# Fitting a minibinder to a TetR family transcriptional regulator

How can a small helical protein cover a surface that mixes charged side chains, nonpolar patches and exposed loop backbone? This site on a TetR family transcriptional regulator poses that problem. Burying nonpolar surface is favorable, but polar groups pulled away from water need new partners.

Target sequence: MPSDSSSATPRERLLDAAGELFYLEGVHVGVDAVCKAAGVSKKSMYQLFRSKDALIAGSLTSVGVEFLAALMPGTGRDGRSPRERILHIFERQDQMSELQAFRGCPFVNTATELKQPGHPGSVVARAFKQQMTDFFHTEAIAAGIADPAMLAAQLTMVFDGASARAVVRGQPLGGVGIAMASAILSTSGLTEASAQQNRERRRRLRNQRHGMFR

Starting binder, 93 residues: SEELEQLVELNKAALAFYKYLMRIAYRRGGEADVQVVRGLIADYMVEARATYEALEDSDDEELLDAAQSTLEKLQALIDAESEEDVDAIELPD

Predicted structure:
Amino acid sequence: MPSDSSSATPRERLLDAAGELFYLEGVHVGVDAVCKAAGVSKKSMYQLFRSKDALIAGSLTSVGVEFLAALMPGTGRDGRSPRERILHIFERQDQMSELQAFRGCPFVNTATELKQPGHPGSVVARAFKQQMTDFFHTEAIAAGIADPAMLAAQLTMVFDGASARAVVRGQPLGGVGIAMASAILSTSGLTEASAQQNRERRRRLRNQRHGMFR
Amino acid sequence: SEELEQLVELNKAALAFYKYLMRIAYRRGGEADVQVVRGLIADYMVEARATYEALEDSDDEELLDAAQSTLEKLQALIDAESEEDVDAIELPD
């Protein structure tokens, strides 16, 4: 049985089942189906979550934390430049688009399916998309870009559009998202030449700090 | 050690995500999706191991052990041959 883990709490089983079903089939999936998949009674579900709305928001929060951790580059100790760290996100997206089970961006999907900006699930989706935008903004500032907010907004829009394109076409992205992000970065002044210079400077500074602690 | 705490928390969250993706792959996606997820995990681990190695001189042995444990569990996901193998991999507290 796919959800059978004797160490998992009913709450954890509900979040796992909801996260899977809402992503693969949509938020219209009923509480009964989620409870059946989780091996949890409907009574227990409502004791743990006040409503289906709360279950949607809770499961998206859990998926969102996990998704962003897997999508984002690590700290910066790898010596990558802001350009390379931004493109990392699009490289991960490209790889994920190869999954036959790929259904797009969970945040965009949830918000568009709900169609209600005030729904708790839509509020969660918005918060996580803002975290992605904030990451792009931070990297743009680190690179000295004149209008980092505009670049961050553009990169987020490319990410969202690429996810939608893969779903609409029923095909992997084939590098299109990477190519679009790369073009926007180059137009904004984050070229390969500037990326190489920033990478070399970061590596030198990191090696100096690392040596000091040894 | 703030960086090491951050690494541990990121690895825990990524482990949860990749366990979730492997479960979906075995249930719905088939062998092709299993291979895609293995590749995603392998690429994540390259970066995570490099970060761990940069921080391994830390005095905080508990955090170092936690970071190593999550890397071992990520490898176990790559090595999984069934949904049962995936389910057996326990997520850290």
């Amino acid at each position: 049985m796919p959800s059978d883990s004797s160490s998992a709490t009913p709450r954890e089983r509900l979040l796992d089942a909801a996260g899977e079903l809402f992503y693969l089939e949509g938020v219209h999936v009923g509480v009964d189906a989620v409870c059946k998949a989780a091996g949890v009674s409907k009574k227990s579900m409502y004791q743990l979550f006040r409503s289906k709305d709360a279950l949607i928001a809770g499961s998206l929060t859990s998926v969102g934390v996990e998704f962003l951790a897997a999508l984002m580059p690590g700290t910066g100790r790898d010596g990558r430049s802001p350009r390379e760290r931004i493109l990392h996100i699009f490289e991960r997206q490209d790889q994920m688009s190869e999954l036959q089970a790929f259904r797009g961006c969970p945040f965009v999907n949830t918000a568009t399916e709900l169609k209600q900006p005030g729904h708790p699930g839509s509020v969660v989706a918005r918060a996580f998309k803002q975290q992605m935008t904030d990451f792009f903004h931070t990297e743009a500032i680190a690179a000295g870009i004149a209008d980092p907010a505009m670049l961050a907004a553009q990169l987020t829009m490319v990410f969202d559009g690429a996810s939608a394109r893969a779903v609409v076409r029923g095909q992997p992205l084939g590098g299109v998202g990477i190519a679009m992000a790369s073009a926007i970065l180059s137009t904004s002044g984050l070229t390969e030449a500037s990326a190489q210079q920033n990478r070399e400077r970061r590596r030198r500074l990191r090696n100096q700090r690392h040596g000091m602690f040894r | 050690s703030e960086e090491l705490e951050q690494l541990v928390e990121l690895n825990k969250a990524a482990l949860a995500f990749y366990k979730y993706l492997m479960r979906i792959a075995y249930r719905r996606g088939g062998e092709a999706d299993v291979q895609v997820v293995r590749g995603l995990i392998a690429d994540y681990m390259v970066e995570a191991r490099a970060t761990y190695e940069a921080l391994e001189d830390s005095d905080d042995e508990e955090l170092l052990d936690a970071a190593q444990s999550t890397l071992e569990k990520l490898q176990a996901l790559i090595d999984a041959e069934s949904e049962e193998d995936v389910d057996a991999i326990e997520l850290p507290d």

All structures and outcomes here come from computed predictions of the interface, with no experiment behind them. Each variant is compared with the parent, the best design up to that point. Changes are always in the binder, which meets the target mainly through its helices 1 and 2.

## 1. A14Y and E90S

A14 in helix 1 grazes target A69 and A70, and loop residue E90 grazes target S7. What happens when they become tyrosine and serine?

Result: The variant ranks far lower. The binder sits differently, with Y14 against target H88 and S90 lacking a stable partner. The ring may be too large for the original fit, though the two changes are not separated.

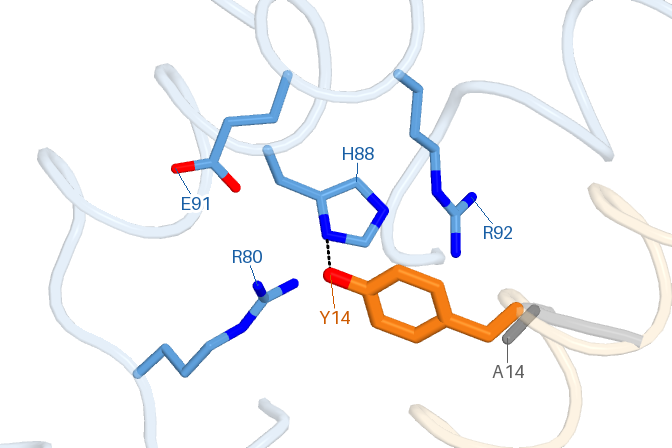
A14Y near target R80, H88, E91 and R92, with the parent overlaid on the new placement (old side chain gray, new orange, target residues blue). In every panel, a dashed line is a polar contact in that particular model; a bond that most other predictions lack is treated as absent in the text.

## 2. D33H

D33 in helix 2 rests against target L99 and Q100 and hydrogen bonds to the backbone of Q100 and A101. Can histidine do this job?

Result: Predicted binding is greatly reduced, and the binder cannot be placed reliably. A compact carboxylate is well suited to accepting hydrogen bonds from backbone NH groups, an arrangement histidine probably cannot reproduce.

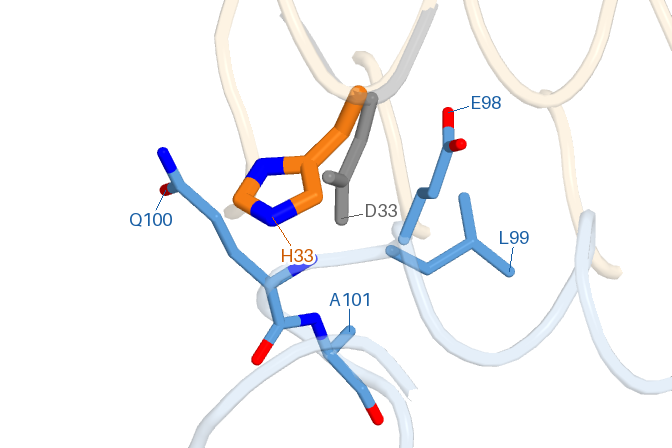
D33H overlaid on the parent's placement, beside target E98, L99, Q100 and A101.

## 3. D33Y

How does tyrosine fare in place of the same aspartate, beside target L99, Q100 and A101?

Result: This is a far poorer predicted binder, again with no dependable placement. Tyrosine offers more nonpolar surface, but its hydroxyl probably reaches too far to replace the backbone hydrogen bonds.

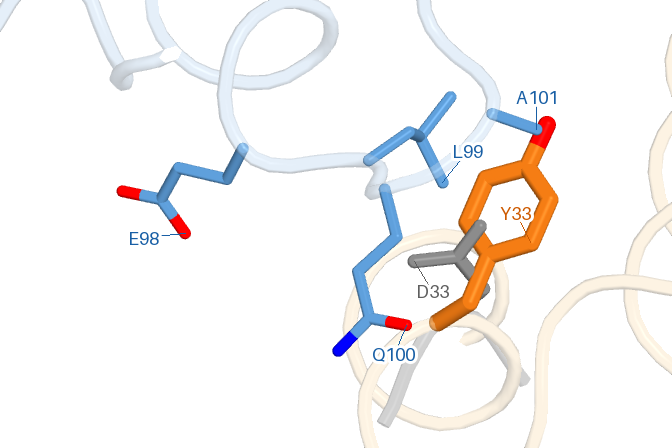
D33Y overlaid on the parent's placement, beside target E98, L99, Q100 and A101.

## 4. E3Q and D33S

E3 in helix 1 forms a salt bridge with target R77, while D33 holds the target loop at Q100 and A101. What do neutral glutamine and serine do here?

Result: The variant is predicted to bind far worse. The binder is repositioned, Q3 has no lasting contact, and S33 only brushes target Q100. Losing aspartate is the likely cause, given the other changes at 33, although E3Q may contribute.

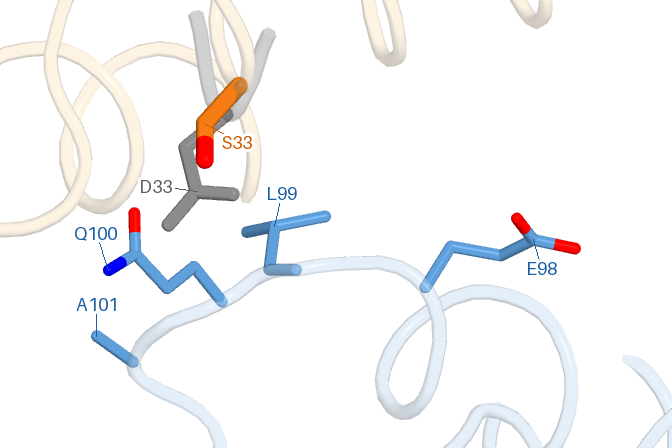
D33S with target E98, L99, Q100 and A101.

## 5. Y18M

Y18 in helix 1 lies against target A70 and hydrogen bonds to target R92. What follows from substituting flexible, nonpolar methionine?

Result: Predicted binding is improved, and Y18M is carried forward. M18 only brushes target A70. Binder L7 now meets target G74, and target R92 forms a salt bridge with binder E47 while losing its hydrogen bond to the backbone of binder L40. Removing the ring may let the surrounding interface settle more comfortably.

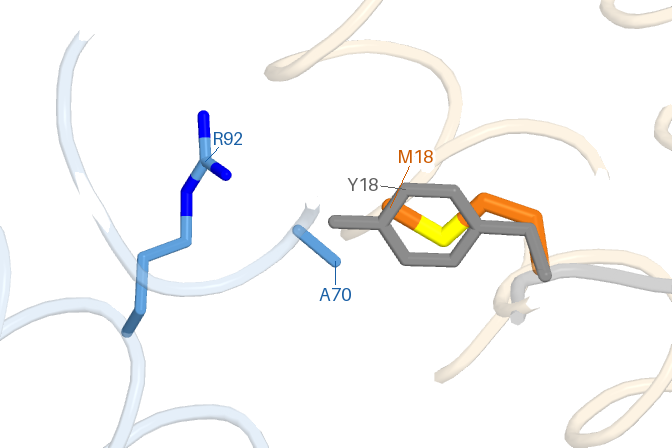
Y18M with target A70 and R92.

## 6. V36F

V36 in helix 2 nestles against target E98 and L99. How does a larger nonpolar side chain compare?

Result: It ranks far lower. F36 touches the same residues, but the binder shifts: its L7 leaves target G74, and its L10 and A14 leave target A69. Helix 1 picks up target D78, R80 and R92 instead. The extra bulk probably levers the binder out of position.

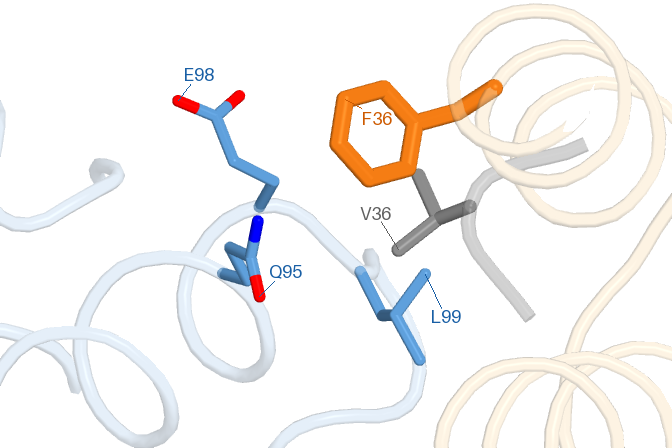
V36F with target Q95, E98 and L99.

## 7. Y20R

Y20 in helix 1 contacts target G19, E20 and V63 and hydrogen bonds to the G19 backbone. What is the effect of arginine?

Result: The variant is a better predicted binder, so Y20R joins Y18M in the parent. R20 forms salt bridges with target D16 and E66, suggesting that a long, positive side chain suits this acidic patch. Binder L7 also gains target T75, and binder E47 trades target R92 for the backbone of target G74.

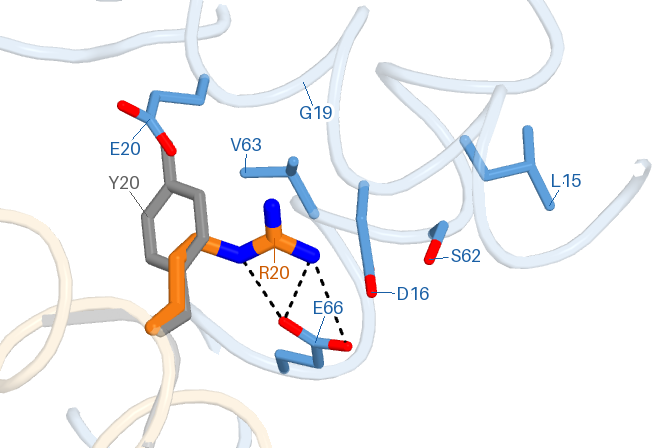
Y20R with target L15, D16, G19, E20, S62, V63 and E66.

## 8. A13N and R27N

In helix 1, A13 lightly touches target V65, E66 and A69, and R27 forms a salt bridge with target E20. What if both become asparagine?

Result: Predicted binding is essentially unchanged, and the parent stays. N13 rests against target V65, while N27 only skims target E20. The salt bridge may be dispensable, or a gain at 13 may offset its loss.

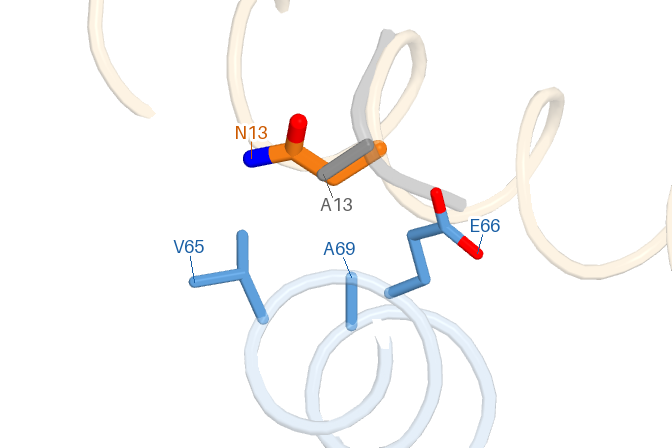
A13N with target V65, E66 and A69.

## 9. F17K

F17 in helix 1 sits among target E66, F67, A70 and M96. How does lysine suit these neighbors?

Result: The variant ranks lower. K17 keeps target E66, F67 and A70 but loses M96, and binder A14 loses its packing against target A70. Lysine's hydrocarbon stem probably replaces the ring only in part, while bringing charge to a largely nonpolar patch.

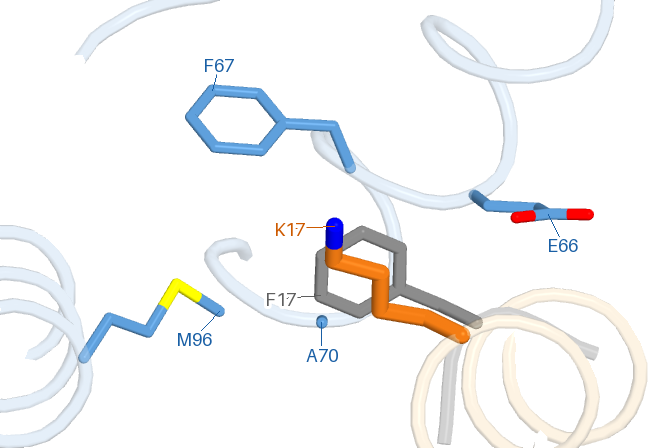
F17K with target E66, F67, A70 and M96.

## 10. D33Y and E47R

D33 still holds the backbone of target Q100 and A101. Farther along helix 2, E47 hydrogen bonds to target G74 and pairs with target R80, close to the like-charged D78. How do tyrosine at 33 and arginine at 47 fare together?

Result: Predicted binding is sharply reduced, with no reliable placement. D33Y alone had the same effect in an earlier parent, so this says little about E47R.

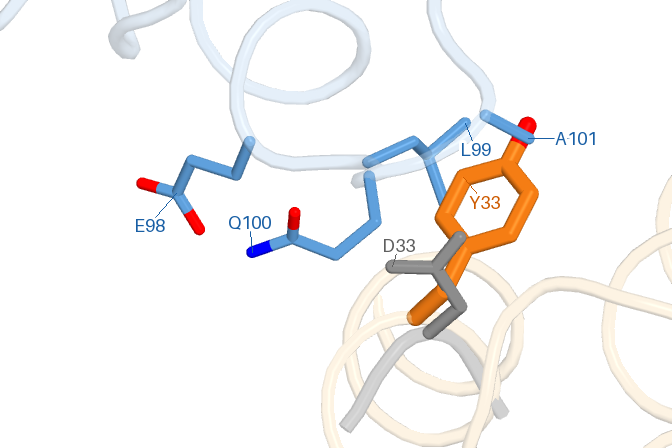
D33Y overlaid on the parent's placement, beside target E98, L99, Q100 and A101.

## 11. E3Y and D87G

E3 hydrogen bonds to target T75 and pairs with target R77, while D87 in helix 4 grazes target S5. What comes of tyrosine and glycine here?

Result: The variant ranks about level with the parent and is not kept. Y3 lies against target T75, G87 has no stable contact, and binder R23 and E47 gain salt bridges to target E20 and R92, respectively. The charge pair at position 3 appears replaceable.

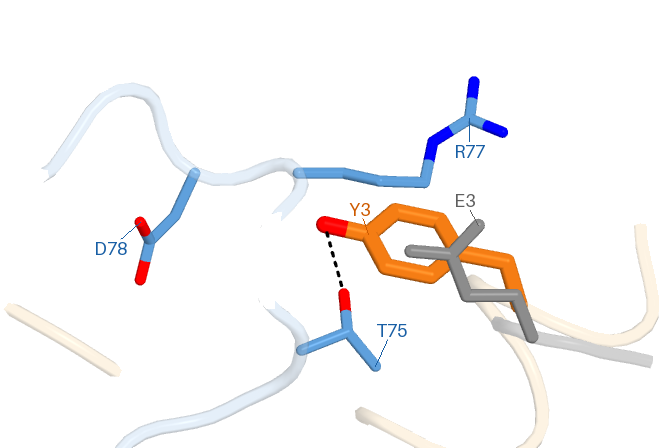
E3Y with target T75, R77 and D78.

## 12. D87L

D87 has just its light contact with target S5. What does leucine do as the only change?

Result: Predicted binding is about the same, and the parent stays. L87 makes no persistent contact, which suggests that this position contributes little.

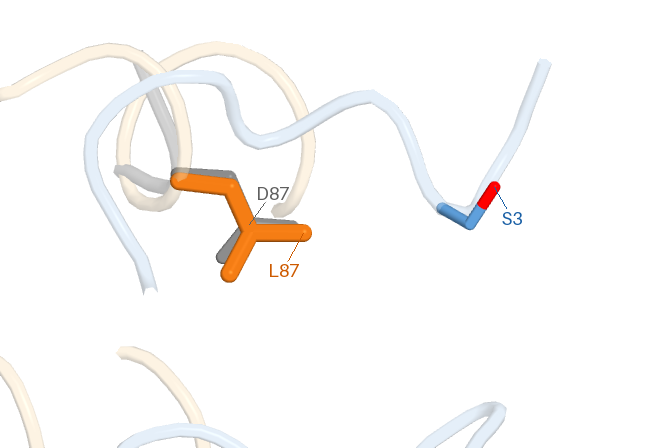
D87L with target S3.

## 13. A16V and D87H

A16 in helix 1 lies against target E66, and D87 skims target S5. How do valine and histidine compare?

Result: The ranking hardly moves, and neither change is kept. V16 still meets target E66, while H87 rests against target S3 and D4 and hydrogen bonds to their backbone. These contacts involve the target's probably flexible N-terminus, which may explain why they bring no clear benefit.

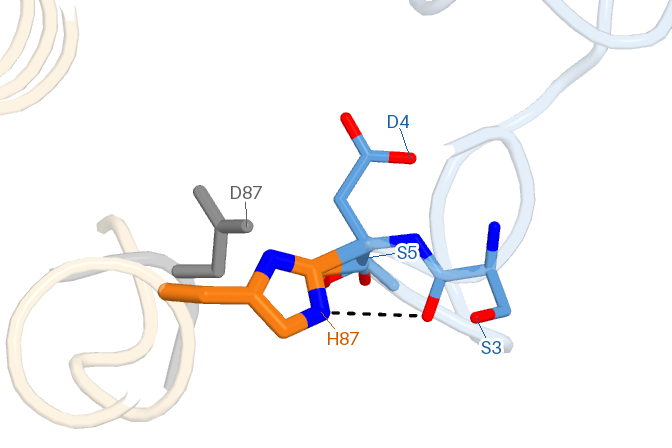
D87H with target S3, D4 and S5.

## 14. R20N and A88H

R20 bridges target D16 and E66, and A88 in helix 4 brushes target S3. What happens with asparagine at 20 and histidine at 88?

Result: The variant is predicted to bind far worse. N20 hydrogen bonds to target E66, and H88 touches target S5. Short, neutral asparagine cannot form the salt bridges, which is the likelier cause, though A88H is not tested alone.

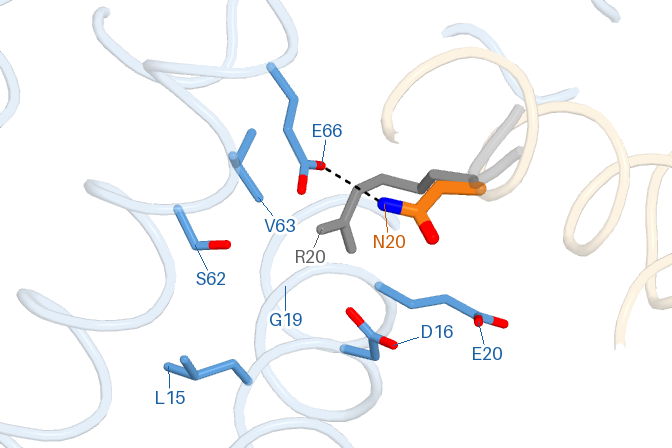
R20N with target L15, D16, G19, E20, S62, V63 and E66.

## 15. D87E and I89V

D87 grazes target S5, and loop residue I89 has no regular target partner. What is the effect of lengthening one and shortening the other?

Result: Predicted binding is effectively unchanged, so the parent stays. Neither new residue keeps a contact with the target, consistent with both lying outside the main interface.

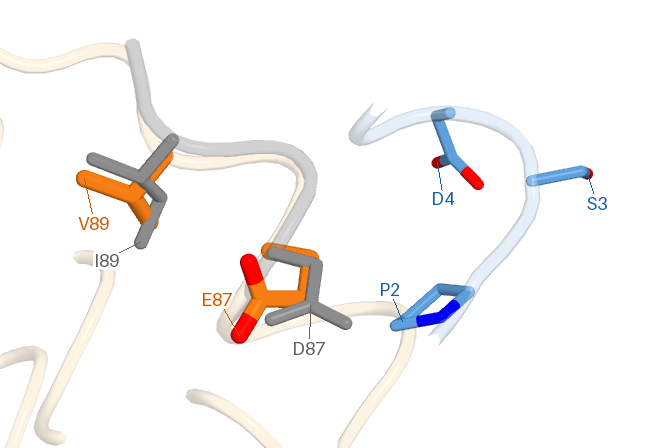
D87E and I89V with target P2, S3 and D4.

## 16. F17I

F17 contacts target E66, F67, A70 and M96. Can isoleucine, also nonpolar, take its place?

Result: This is a far poorer predicted binder. I17 retains target E66 and A70 but loses F67 and M96, and binder L7 and L10 lose their packing against the target. A shorter side chain that branches near the backbone probably lacks the reach and shape for this patch.

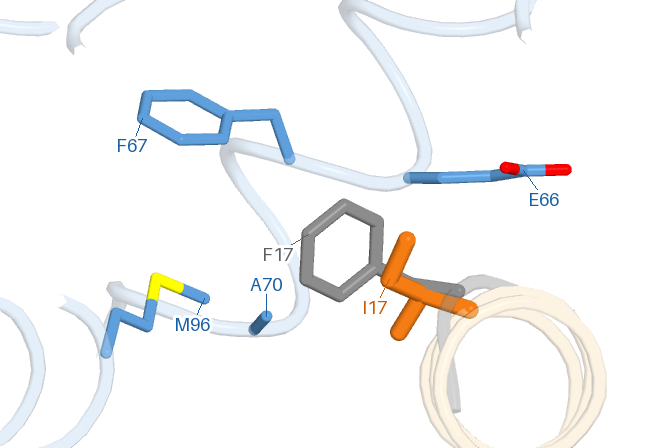
F17I with target E66, F67, A70 and M96.

## 17. L10Q and F17Y

L10 in helix 1 rests on target A69, and F17 sits among target E66, F67, A70 and M96. What follows when glutamine and tyrosine make both positions more polar?

Result: The variant ranks higher, and both changes enter the parent. Q10 keeps the contact with target A69 and adds hydrogen bonds to the backbone of A69 and M72. Y17 retains target E66, F67 and A70, but not M96. The new hydrogen bonds are a plausible reason, but neither change can be credited alone.

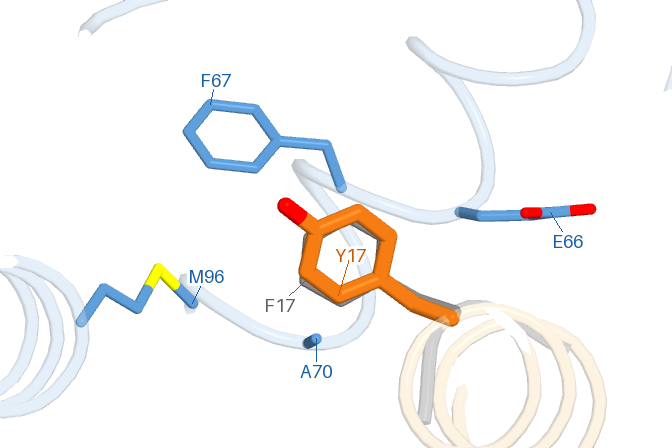
F17Y with target E66, F67, A70 and M96.

## 18. Y17R

Y17 lies against target E66, F67 and A70. How does arginine fare beside that glutamate and its nonpolar neighbors?

Result: Predicted binding is reduced, and tyrosine stays. R17 touches the same residues, and binder R20 and R23 gain interactions with target D16, so the contacts alone do not explain the drop. As with lysine, a flexible, charged side chain may suit this patch less than an aromatic ring.

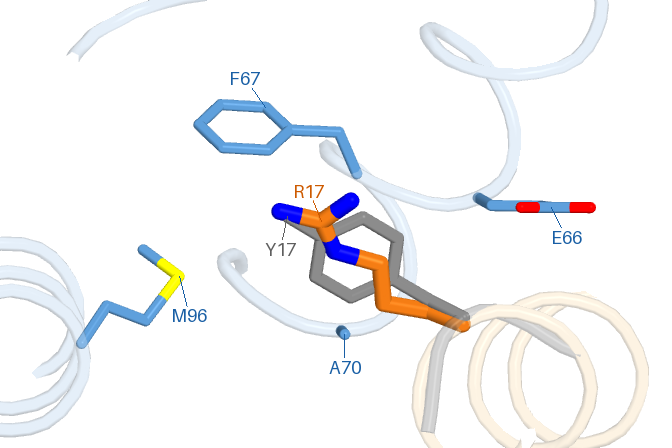
Y17R with target E66, F67, A70 and M96.

## What this target wants from a binder

The best design is variant 17, carrying L10Q, F17Y, Y18M and Y20R. It ranks far higher than the start, and its interface is predicted with confidence.

Final sequence: SEELEQLVEQNKAALAYMKRLMRIAYRRGGEADVQVVRGLIADYMVEARATYEALEDSDDEELLDAAQSTLEKLQALIDAESEEDVDAIELPD

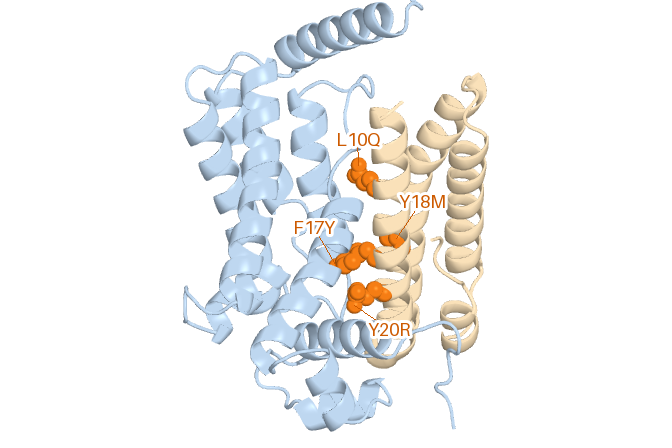
The final complex, with the target pale blue, the binder pale orange and side chains that differ from the start as orange spheres.

On binder helix 1, the predictions favor an aromatic ring at 17 against target F67 and A70, and arginine at 20 between target D16 and E66. They prefer methionine to tyrosine at 18. Glutamine at 10, which reaches the target backbone, is favored in combination with tyrosine at 17.

On helix 2, they favor aspartate at 33 for the backbone of target Q100 and A101, and compact valine at 36. Binder I24, R28, L40, D43 and E47 also line the modelled interface, though no variant isolates their contributions. Positions 3, 13, 16, 27, 87 and 89 appear more tolerant.

The predictions argue against replacing D33, adding a bulky ring at 36, putting a charged or short, branched residue at 17 and, less certainly, giving up the positive charge at 20.